# Fitting a Helical Minibinder to a GntR C-Terminal Domain

A helical surface that mixes hydrophobic side chains with charged ones poses a double problem: a binder must cover the oily patches while finding partners for the polar groups it shields from water. The target here, a GntR C-terminal domain-containing protein from Corynebacterium, presents such a surface. All structures and binding outcomes below come from computation rather than experiment.

Target sequence: MEEADLIEFSRNRGFQIVETKLSDVAQTFDMRLALEPRIAARAAKFRTPAQIEQMREILQAMQTHAQAGDEAVFFSWDKRLHDVILEAGGSTRAQDTLARLRMHTRILTHSTVRSERSLTEVNAQHLHIVEAIADGDAAALANAALLDARVEEIWEAHTGEF

Starting binder: SRSMREERREAYEGAPPEVKEVLDELQMVNVAIAYTKSMITTVADNFKADPERKETLSRLFDSLESLKNRKKELEEELERLQQ

Predicted structure:
């Protein structure tokens, strides 16, 4: 019921679910990091061709709804994508827990977001994950040049603040 | 490419168990690196005014460095095992 309670707080507008603190987002990411990379690596090893096809079909649906700006529908497909990945990684019992963590991350960042990132930009990261699983090789994901350039830019700004 | 994917799969399936174990962990570390980089951009872009932003970024960059060091260790171990 925490997911329902969290969403209910968000929708009521009179309550501060915006006890949204960066530490809460960071802790949620820490929990996801403990589980998601291991499951994704297992998915890359054990996925079937049918599961790859299913992931790609879901991603196409996500792209369509991202382009249309249908946020609620986009994130319902996002859950389906991750559930297939977790199934391929032999971790169906983690599906609900990780869906809650992803929803917490999404809601927390949206309540503080000043970013103009579109849903299509968000969805581009999913393409890289699906292709890494399909190829059985996450090295390209780790070494994506565009993400590296942005991270280096942030690092330089971060160290210059001293 | 499809051809490189087939070559990687065949090499993995034919590898000794100790090589497979290193390759499995290397895949996990590569995914974790990508997730950590994504988290860095999320924190930097979405929490610009948060007073804990600087400390949080420091912790994330430390984690990224730790993961890169682990990746390097695994790559060296893989090279040793394949001599």
């Amino acid at each position: 019921m925490e997911e329902a309670d969290l969403i209910e707080f968000s929708r009521n507008r009179g309550f501060q679910i915006v006890e949204t603190k960066l530490s809460d987002v960071a802790q949620t990411f820490d929990m996801r990091l403990a589980l998601e990379p291991r499951i994704a690596a297992r998915a890359a090893k054990f996925r079937t061709p049918a599961q790859i096809e299913q992931m790609r079909e879901i991603l196409q649906a996500m792209q369509t709804h991202a382009q249309a700006g249908d946020e609620a529908v986009f994130f319902s497909w996002d859950k389906r994508l991750h559930d297939v990945i977790l199934e391929a990684g032999g971790s169906t019992r983690a599906q609900d827990t990780l869906a809650r963590l992803r929803m917490h991350t999404r809601i927390l960042t949206h309540s503080t977001v000043r970013s103009e990132r579109s849903l299509t930009e968000v969805n581009a990261q999913h393409l890289h994950i699906v292709e890494a699983i399909a190829d059985g090789d996450a090295a390209a994901l780790a070494n994506a040049a565009l993400l590296d350039a942005r991270v280096e830019e942030i690092w330089e700004a971060h160290t210059g603040e001293f | 490419s499809r051809s490189m994917r087939e070559e990687r799969r065949e090499a993995y399936e034919g590898a000794p168990p100790e090589v497979k174990e290193v390759l499995d962990e290397l895949q996990m570390v590569n995914v974790a690196i990508a997730y950590t980089k994504s988290m860095i951009t999320t924190v930097a872009d979405n929490f610009k005014a948060d007073p804990e932003r600087k400390e949080t970024l420091s912790r994330l960059f430390d984690s990224l460095e730790s993961l890169k060091n682990r990746k390097k260790e695994l790559e060296e171990e893989l090279e040793r095992l394949q001599q």

The 83-residue binder lays its second helix across the site, flanked by the first and third. Each candidate is compared with the baseline, the best design so far. Residues belong to the binder unless marked as the target's.

## Ile8 and Glu28

With isoleucine in place of Arg8 and glutamate in place of Met28, the candidate ranks lower. Glu28 gains a salt bridge to target Arg38 but leaves target Pro37, while helix 1 loses its bridge to target Asp137. The new ion pair apparently cannot repay these losses.

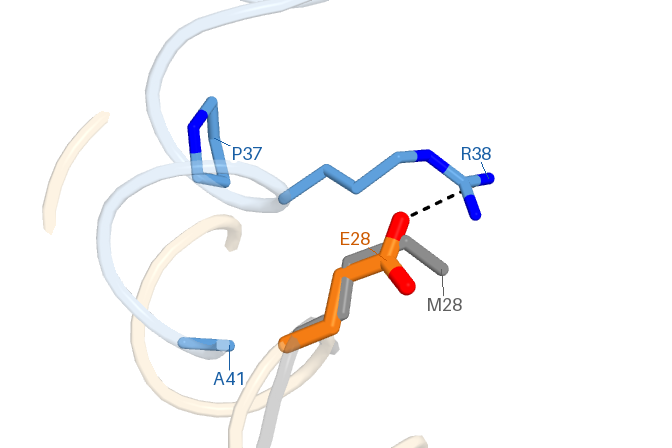
Glutamate (orange) in place of Met28 (gray), with target Pro37, Arg38 and Ala41 (blue). Each close-up shows one of several predicted models, with close polar atoms joined by dashes; the description keeps to bonds found in a majority of the models.

## Gln24, Gln30 and Glu54

Glutamine in place of both Asp24 and Asn30, with glutamate in place of Lys54, is predicted to be harmless, and the baseline stays. Position 24 trades a salt bridge with target Lys45 for a hydrogen bond to the backbone of target Ala41. Glu54 hydrogen-bonds to target His158, where lysine packed. These exchanges seem to balance.

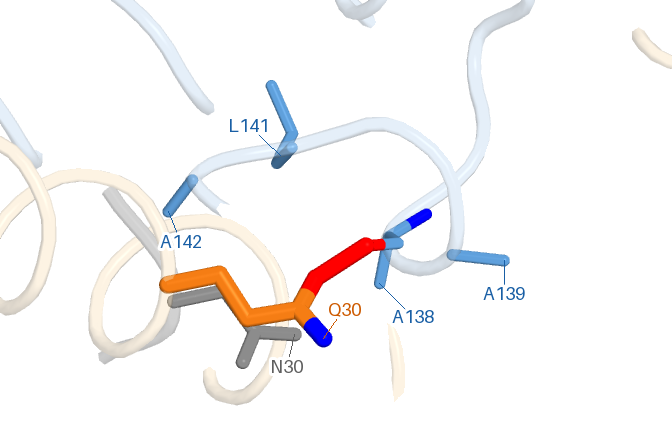
Glutamine in place of Asn30, near target Ala138, Ala139 and Ala142.

## Ser40, Trp43 and Phe54

Serine in place of Ile40, tryptophan in place of Val43 and phenylalanine in place of Lys54 rank far lower. No reliable binding arrangement emerges. Ile40 and Val43 rest against target Ile154 and Leu22 in the baseline, so lost packing and crowding are plausible causes.

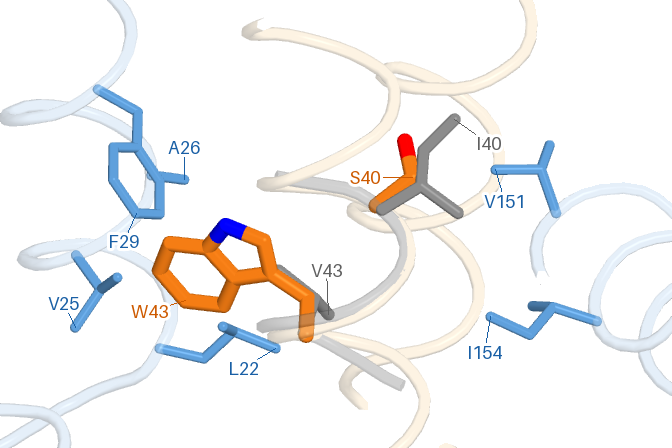
Trp43 and Ser40 overlaid on the baseline pose, near target Leu22, Phe29 and Ile154.

## Leu27 and His40

Predicted affinity is lower with leucine in place of Gln27 and histidine in place of Ile40. Leucine's side chain cannot reproduce glutamine's hydrogen bonds to the target backbone at Gly136 and Ala138. The binder shifts, and position 40 moves from target Ile154 to Trp155.

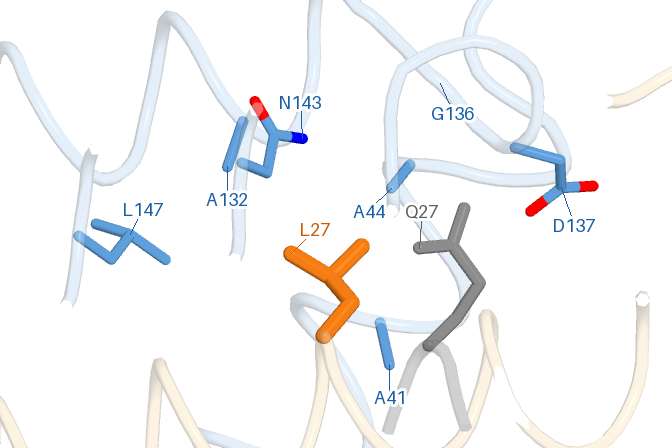
Leucine in place of Gln27, with target Ala41, Ala44 and Gly136.

## Ile34, Met41 and Met46

Isoleucine in place of Ala34, with methionine in place of both Thr41 and Asn46, ranks about level and is not kept. Met41 adds target Leu147 to its contacts, and Met46 exchanges target Val113 for Thr109 and Arg117. Position 34 leaves target Leu141, perhaps offsetting the gains.

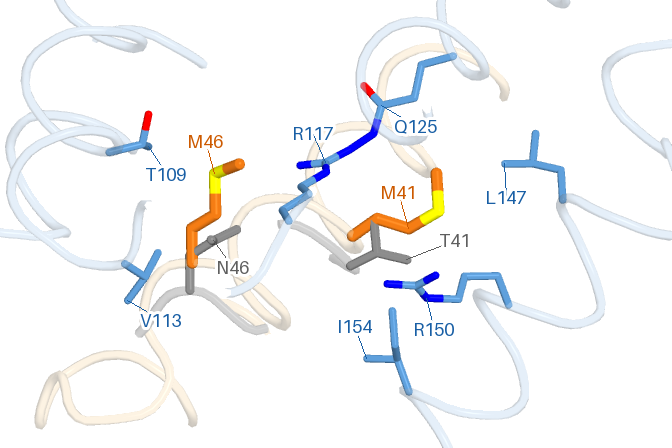
Met41 and Met46, with target Thr109, Arg117, Leu147 and Ile154.

## Gln8, Arg35 and Gln64

Glutamine in place of both Arg8 and Leu64, with arginine in place of Tyr35, is predicted to be very damaging. Arg35 pairs with target Glu36, tyrosine's former hydrogen-bond partner, but approaches target Arg32, which probably repels it. The Arg8 salt bridge also disappears, while position 64 remains peripheral.

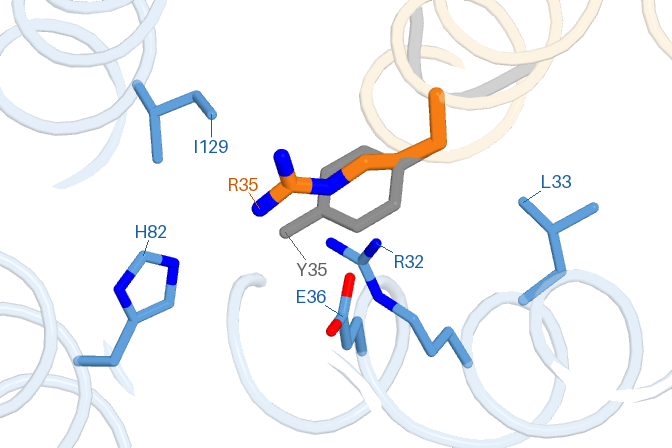
Arginine in place of Tyr35, near target Arg32, Leu33 and Glu36.

## Ile8 and Gln54

Isoleucine in place of Arg8 and glutamine in place of Lys54 rank lower. Gln54 still engages target His158 and Glu161, but Ile8 finds no lasting partner. The missing bridge to target Asp137 is a likely cost, although helix 2 also loses some packing.

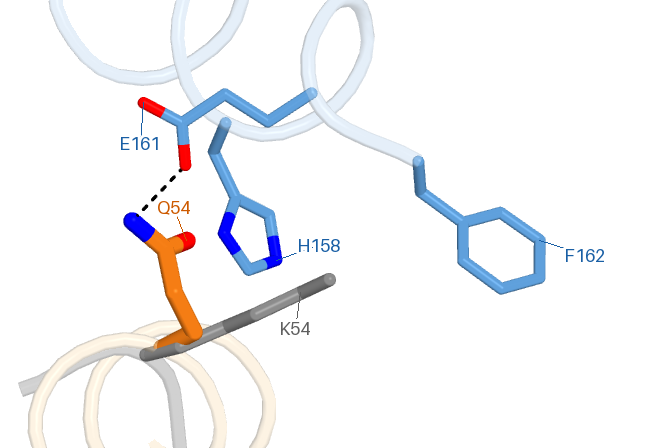
Glutamine in place of Lys54, with target His158, Glu161 and Phe162.

## Thr30 and Leu34

Threonine in place of Asn30 and leucine in place of Ala34 are predicted to be tolerated, leaving the baseline unchanged. Thr30 retains only target Ala139, and Leu34 gives up target Leu141, suggesting that the lost packing contributes little.

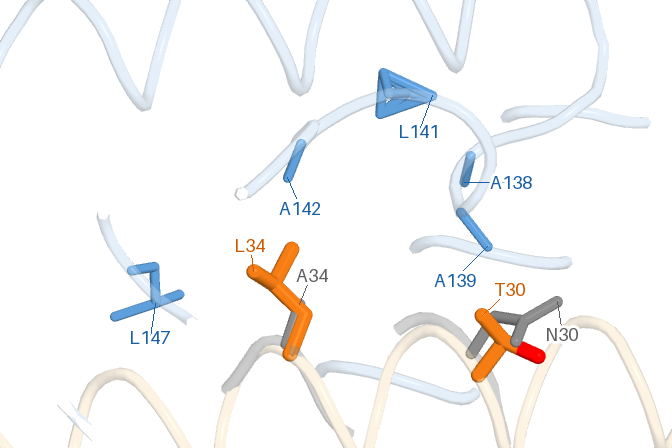
Leu34 and Thr30, near target Ala139, Leu141 and Leu147.

## His30, Asp32 and Thr58

Predicted affinity is far lower with histidine in place of Asn30, aspartate in place of Ala32 and threonine in place of Ser58. The binder cannot be placed with confidence. Ala32 ordinarily touches target Pro37, where burying a charge could be costly, but no change is tested alone.

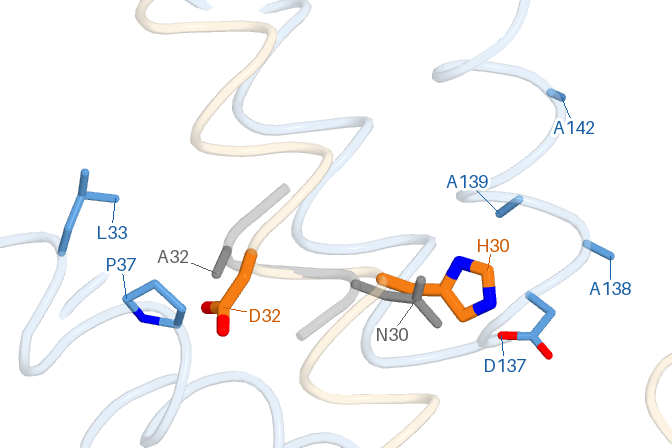
His30 and Asp32, with target Pro37, Ala138 and Ala142.

## Ser41, Tyr47 and Ala63

With serine in place of Thr41, tyrosine in place of Phe47 and alanine in place of Ser63, the candidate ranks far higher and becomes the baseline.

In the loop after helix 2, phenylalanine contacts target Leu22 and Val25. Tyrosine instead nestles among target Val25, Phe29, Thr105, Leu108 and Thr109, hydrogen-bonding to target Thr109 and the backbone of target Thr105. A ring tipped with a hydroxyl seems well suited to this partly polar pocket.

Ser41 leaves target Arg150 and Ile154 to hydrogen-bond with target Gln125, and the previously idle position 63 now meets target Leu33. The whole binder resettles, bringing Gln27 to the target backbone at Ala132 and Ile133. The credit belongs to the three changes together.

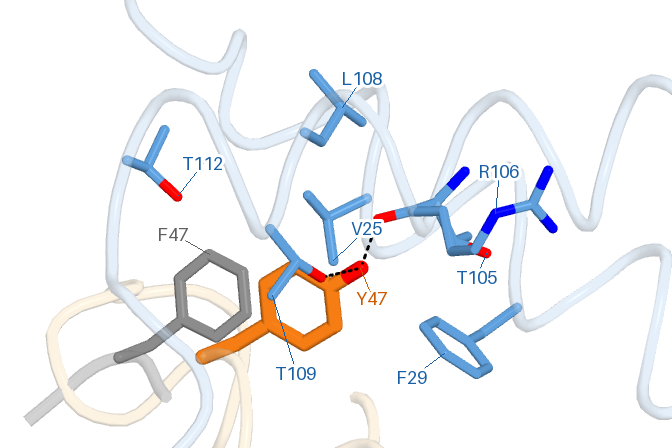
Tyrosine in place of Phe47, among target Val25, Phe29, Thr105 and Thr109.

## Glu45 and Gly48

Glutamate in place of Asp45 and glycine in place of Lys48 are predicted to be harmful. Salt bridges to target Arg117 and Arg150 survive, but Tyr47 loses its bond to target Thr105 and its packing against target Leu108. A longer acid or a more flexible loop may unsettle the ring.

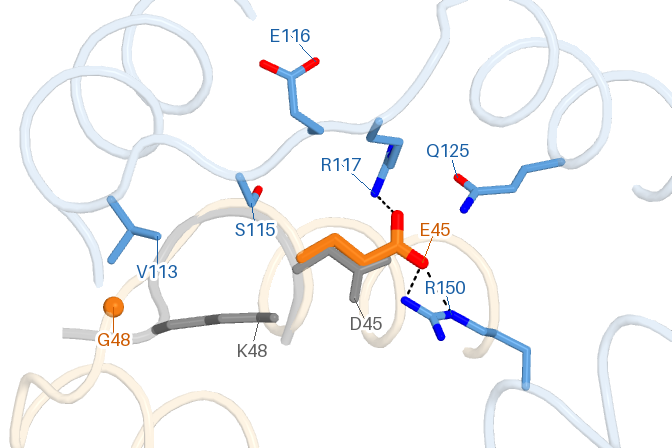
Glu45 and Gly48, with target Arg117 and Arg150.

## His30, Ile32 and Arg35

Histidine in place of Asn30, isoleucine in place of Ala32 and arginine in place of Tyr35 rank far lower. The modelled complex is too uncertain to interpret. In the baseline, Tyr35 hydrogen-bonds to target Glu36 and His82 and lies against target Pro37, Ala40 and Ile129, a dual role that arginine probably cannot fill.

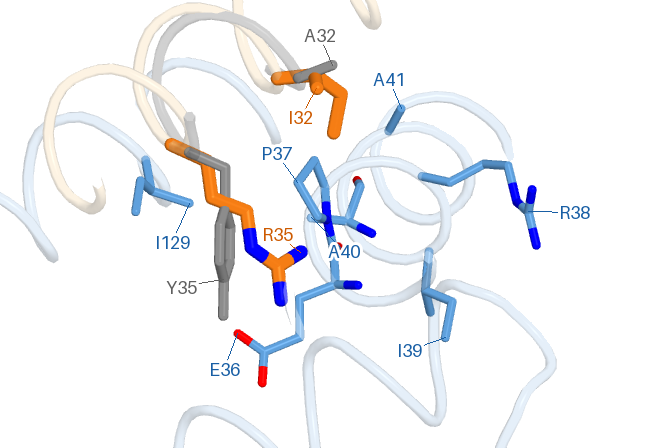
Arg35 and Ile32 overlaid on the baseline pose, near target Glu36, Pro37 and Ile129.

## Met60 and Tyr61

Methionine in place of Leu60 and tyrosine in place of Phe61 are predicted to be advantageous, and both helix 3 changes join the baseline. Flexible methionine keeps target Leu33 and also reaches target Phe29. Tyr61 preserves ring packing against target Val151, Ile154 and Trp155 while adding hydrogen bonds to the target backbone at Val151 and Trp155. Either change, or both, may supply the gain.

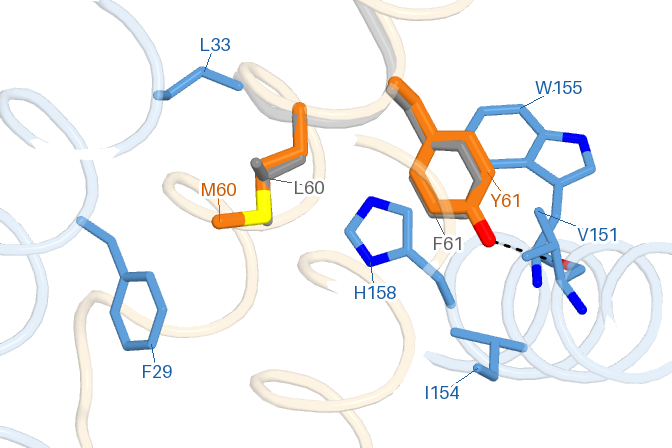
Tyr61 and Met60, with target Phe29, Leu33, Val151 and Trp155.

## Phe31 and Glu42

Predicted affinity is much lower with phenylalanine in place of Val31 and glutamate in place of Thr42. Phe31 adds target Ala44 to valine's contacts, while Gln27 loses that residue and its bond to target Ile133, suggesting crowding. Glu42 also forfeits threonine's hydrogen bond to target Arg117.

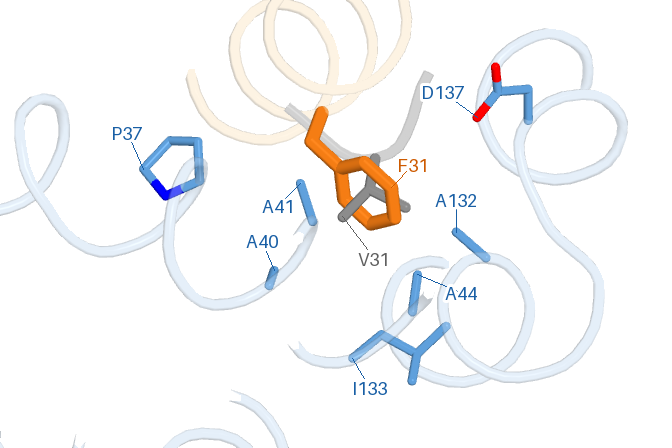
Phenylalanine in place of Val31, among target Ala40, Ala44, Ala132 and Ile133.

## Arg38, Glu49 and Gln59

Arginine in place of Ser38, glutamate in place of Ala49 and glutamine in place of Arg59 are predicted to be very harmful. Position 38 loses its hydrogen bond to target Gln125, position 59 loses its salt bridge to target Asp30, and the binder moves. Arginine may be too long for serine's niche.

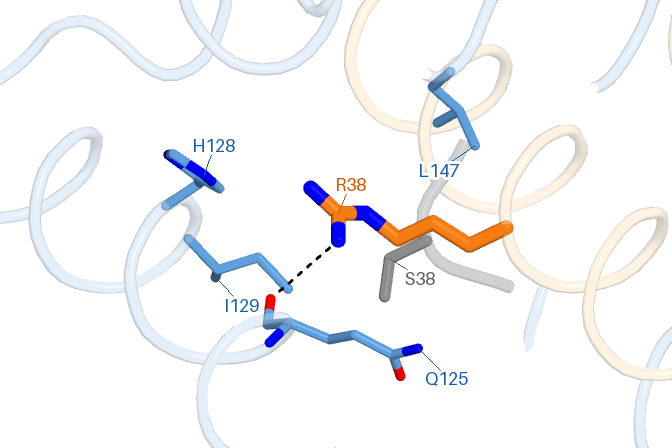
Arginine in place of Ser38, near target Gln125, His128 and Leu147.

## Ile8, Val41 and Pro48

The candidate with isoleucine in place of Arg8, valine in place of Ser41 and proline in place of Lys48 ranks far lower. Bridges to target Asp135 and Asp137 vanish, and the binder shifts. Val41 abandons target Gln125 for Arg150 and Ile154, threonine's old partners, hinting that branched side chains suit this position poorly.

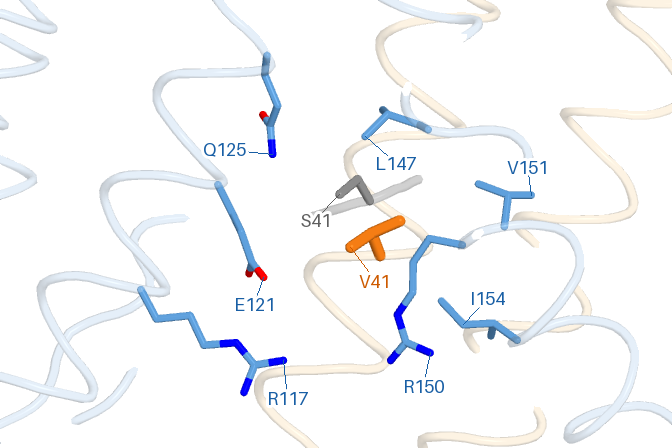
Valine in place of Ser41, with target Gln125, Arg150 and Ile154.

## Gly49 and Asp58

Glycine in place of Ala49 and aspartate in place of Ser58 are predicted to be strongly damaging. Asp58 keeps the hydrogen bond to target His158, and Ala49 has little contact to lose. The binder shifts, but the local contacts do not explain why.

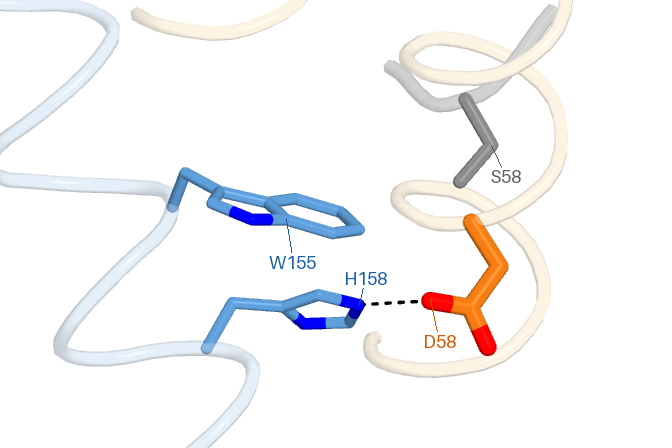
Aspartate in place of Ser58, beside target Trp155 and His158.

## Ile31, Thr57 and Phe61

Isoleucine in place of Val31, threonine in place of Leu57 and phenylalanine in place of Tyr61 rank far lower. Thr57 settles against target His158, but Ile31 loses target Ile133 and Phe61 lacks the hydroxyl that bonds to the target backbone. Both losses plausibly contribute.

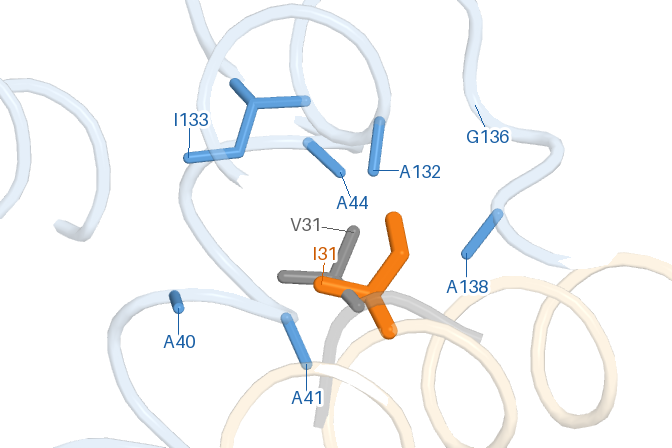
Isoleucine in place of Val31, near target Ala40, Ala132 and Ile133.

## What the target wants

The best design carries Ser41, Tyr47, Met60, Tyr61 and Ala63. It ranks far higher than the start, with a confidently predicted interface.

Final binder: SRSMREERREAYEGAPPEVKEVLDELQMVNVAIAYTKSMISTVADNYKADPERKETLSRMYDALESLKNRKKELEEELERLQQ

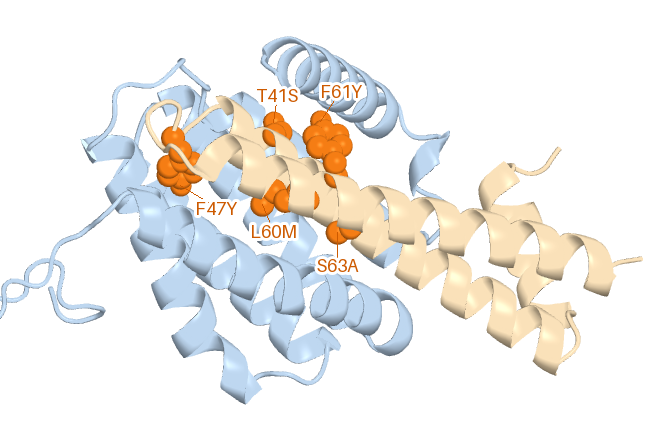
The final complex, with the target pale blue, the binder pale orange and changed side chains as orange spheres.

The predictions favor tyrosines at binder positions 35, 47 and 61, each combining ring packing with hydrogen bonding. Along helix 2, they favor compact Val31, serines at 38 and 41 facing target Gln125, and Gln27 reaching the target backbone. Nonpolar Met60 and Ala63 cover the patch around target Phe29 and Leu33. Complementary charges complete the interface: Arg8 with target Asp135 and Asp137, Asp45 with target Arg117 and Arg150, and Arg59 with target Asp30.

The predictions disfavor candidates that remove Arg8, put arginine at 35 or 38, enlarge positions 31 or 32, or introduce glycine or proline just after Tyr47. Because every candidate combines changes, each of these preferences remains an inference.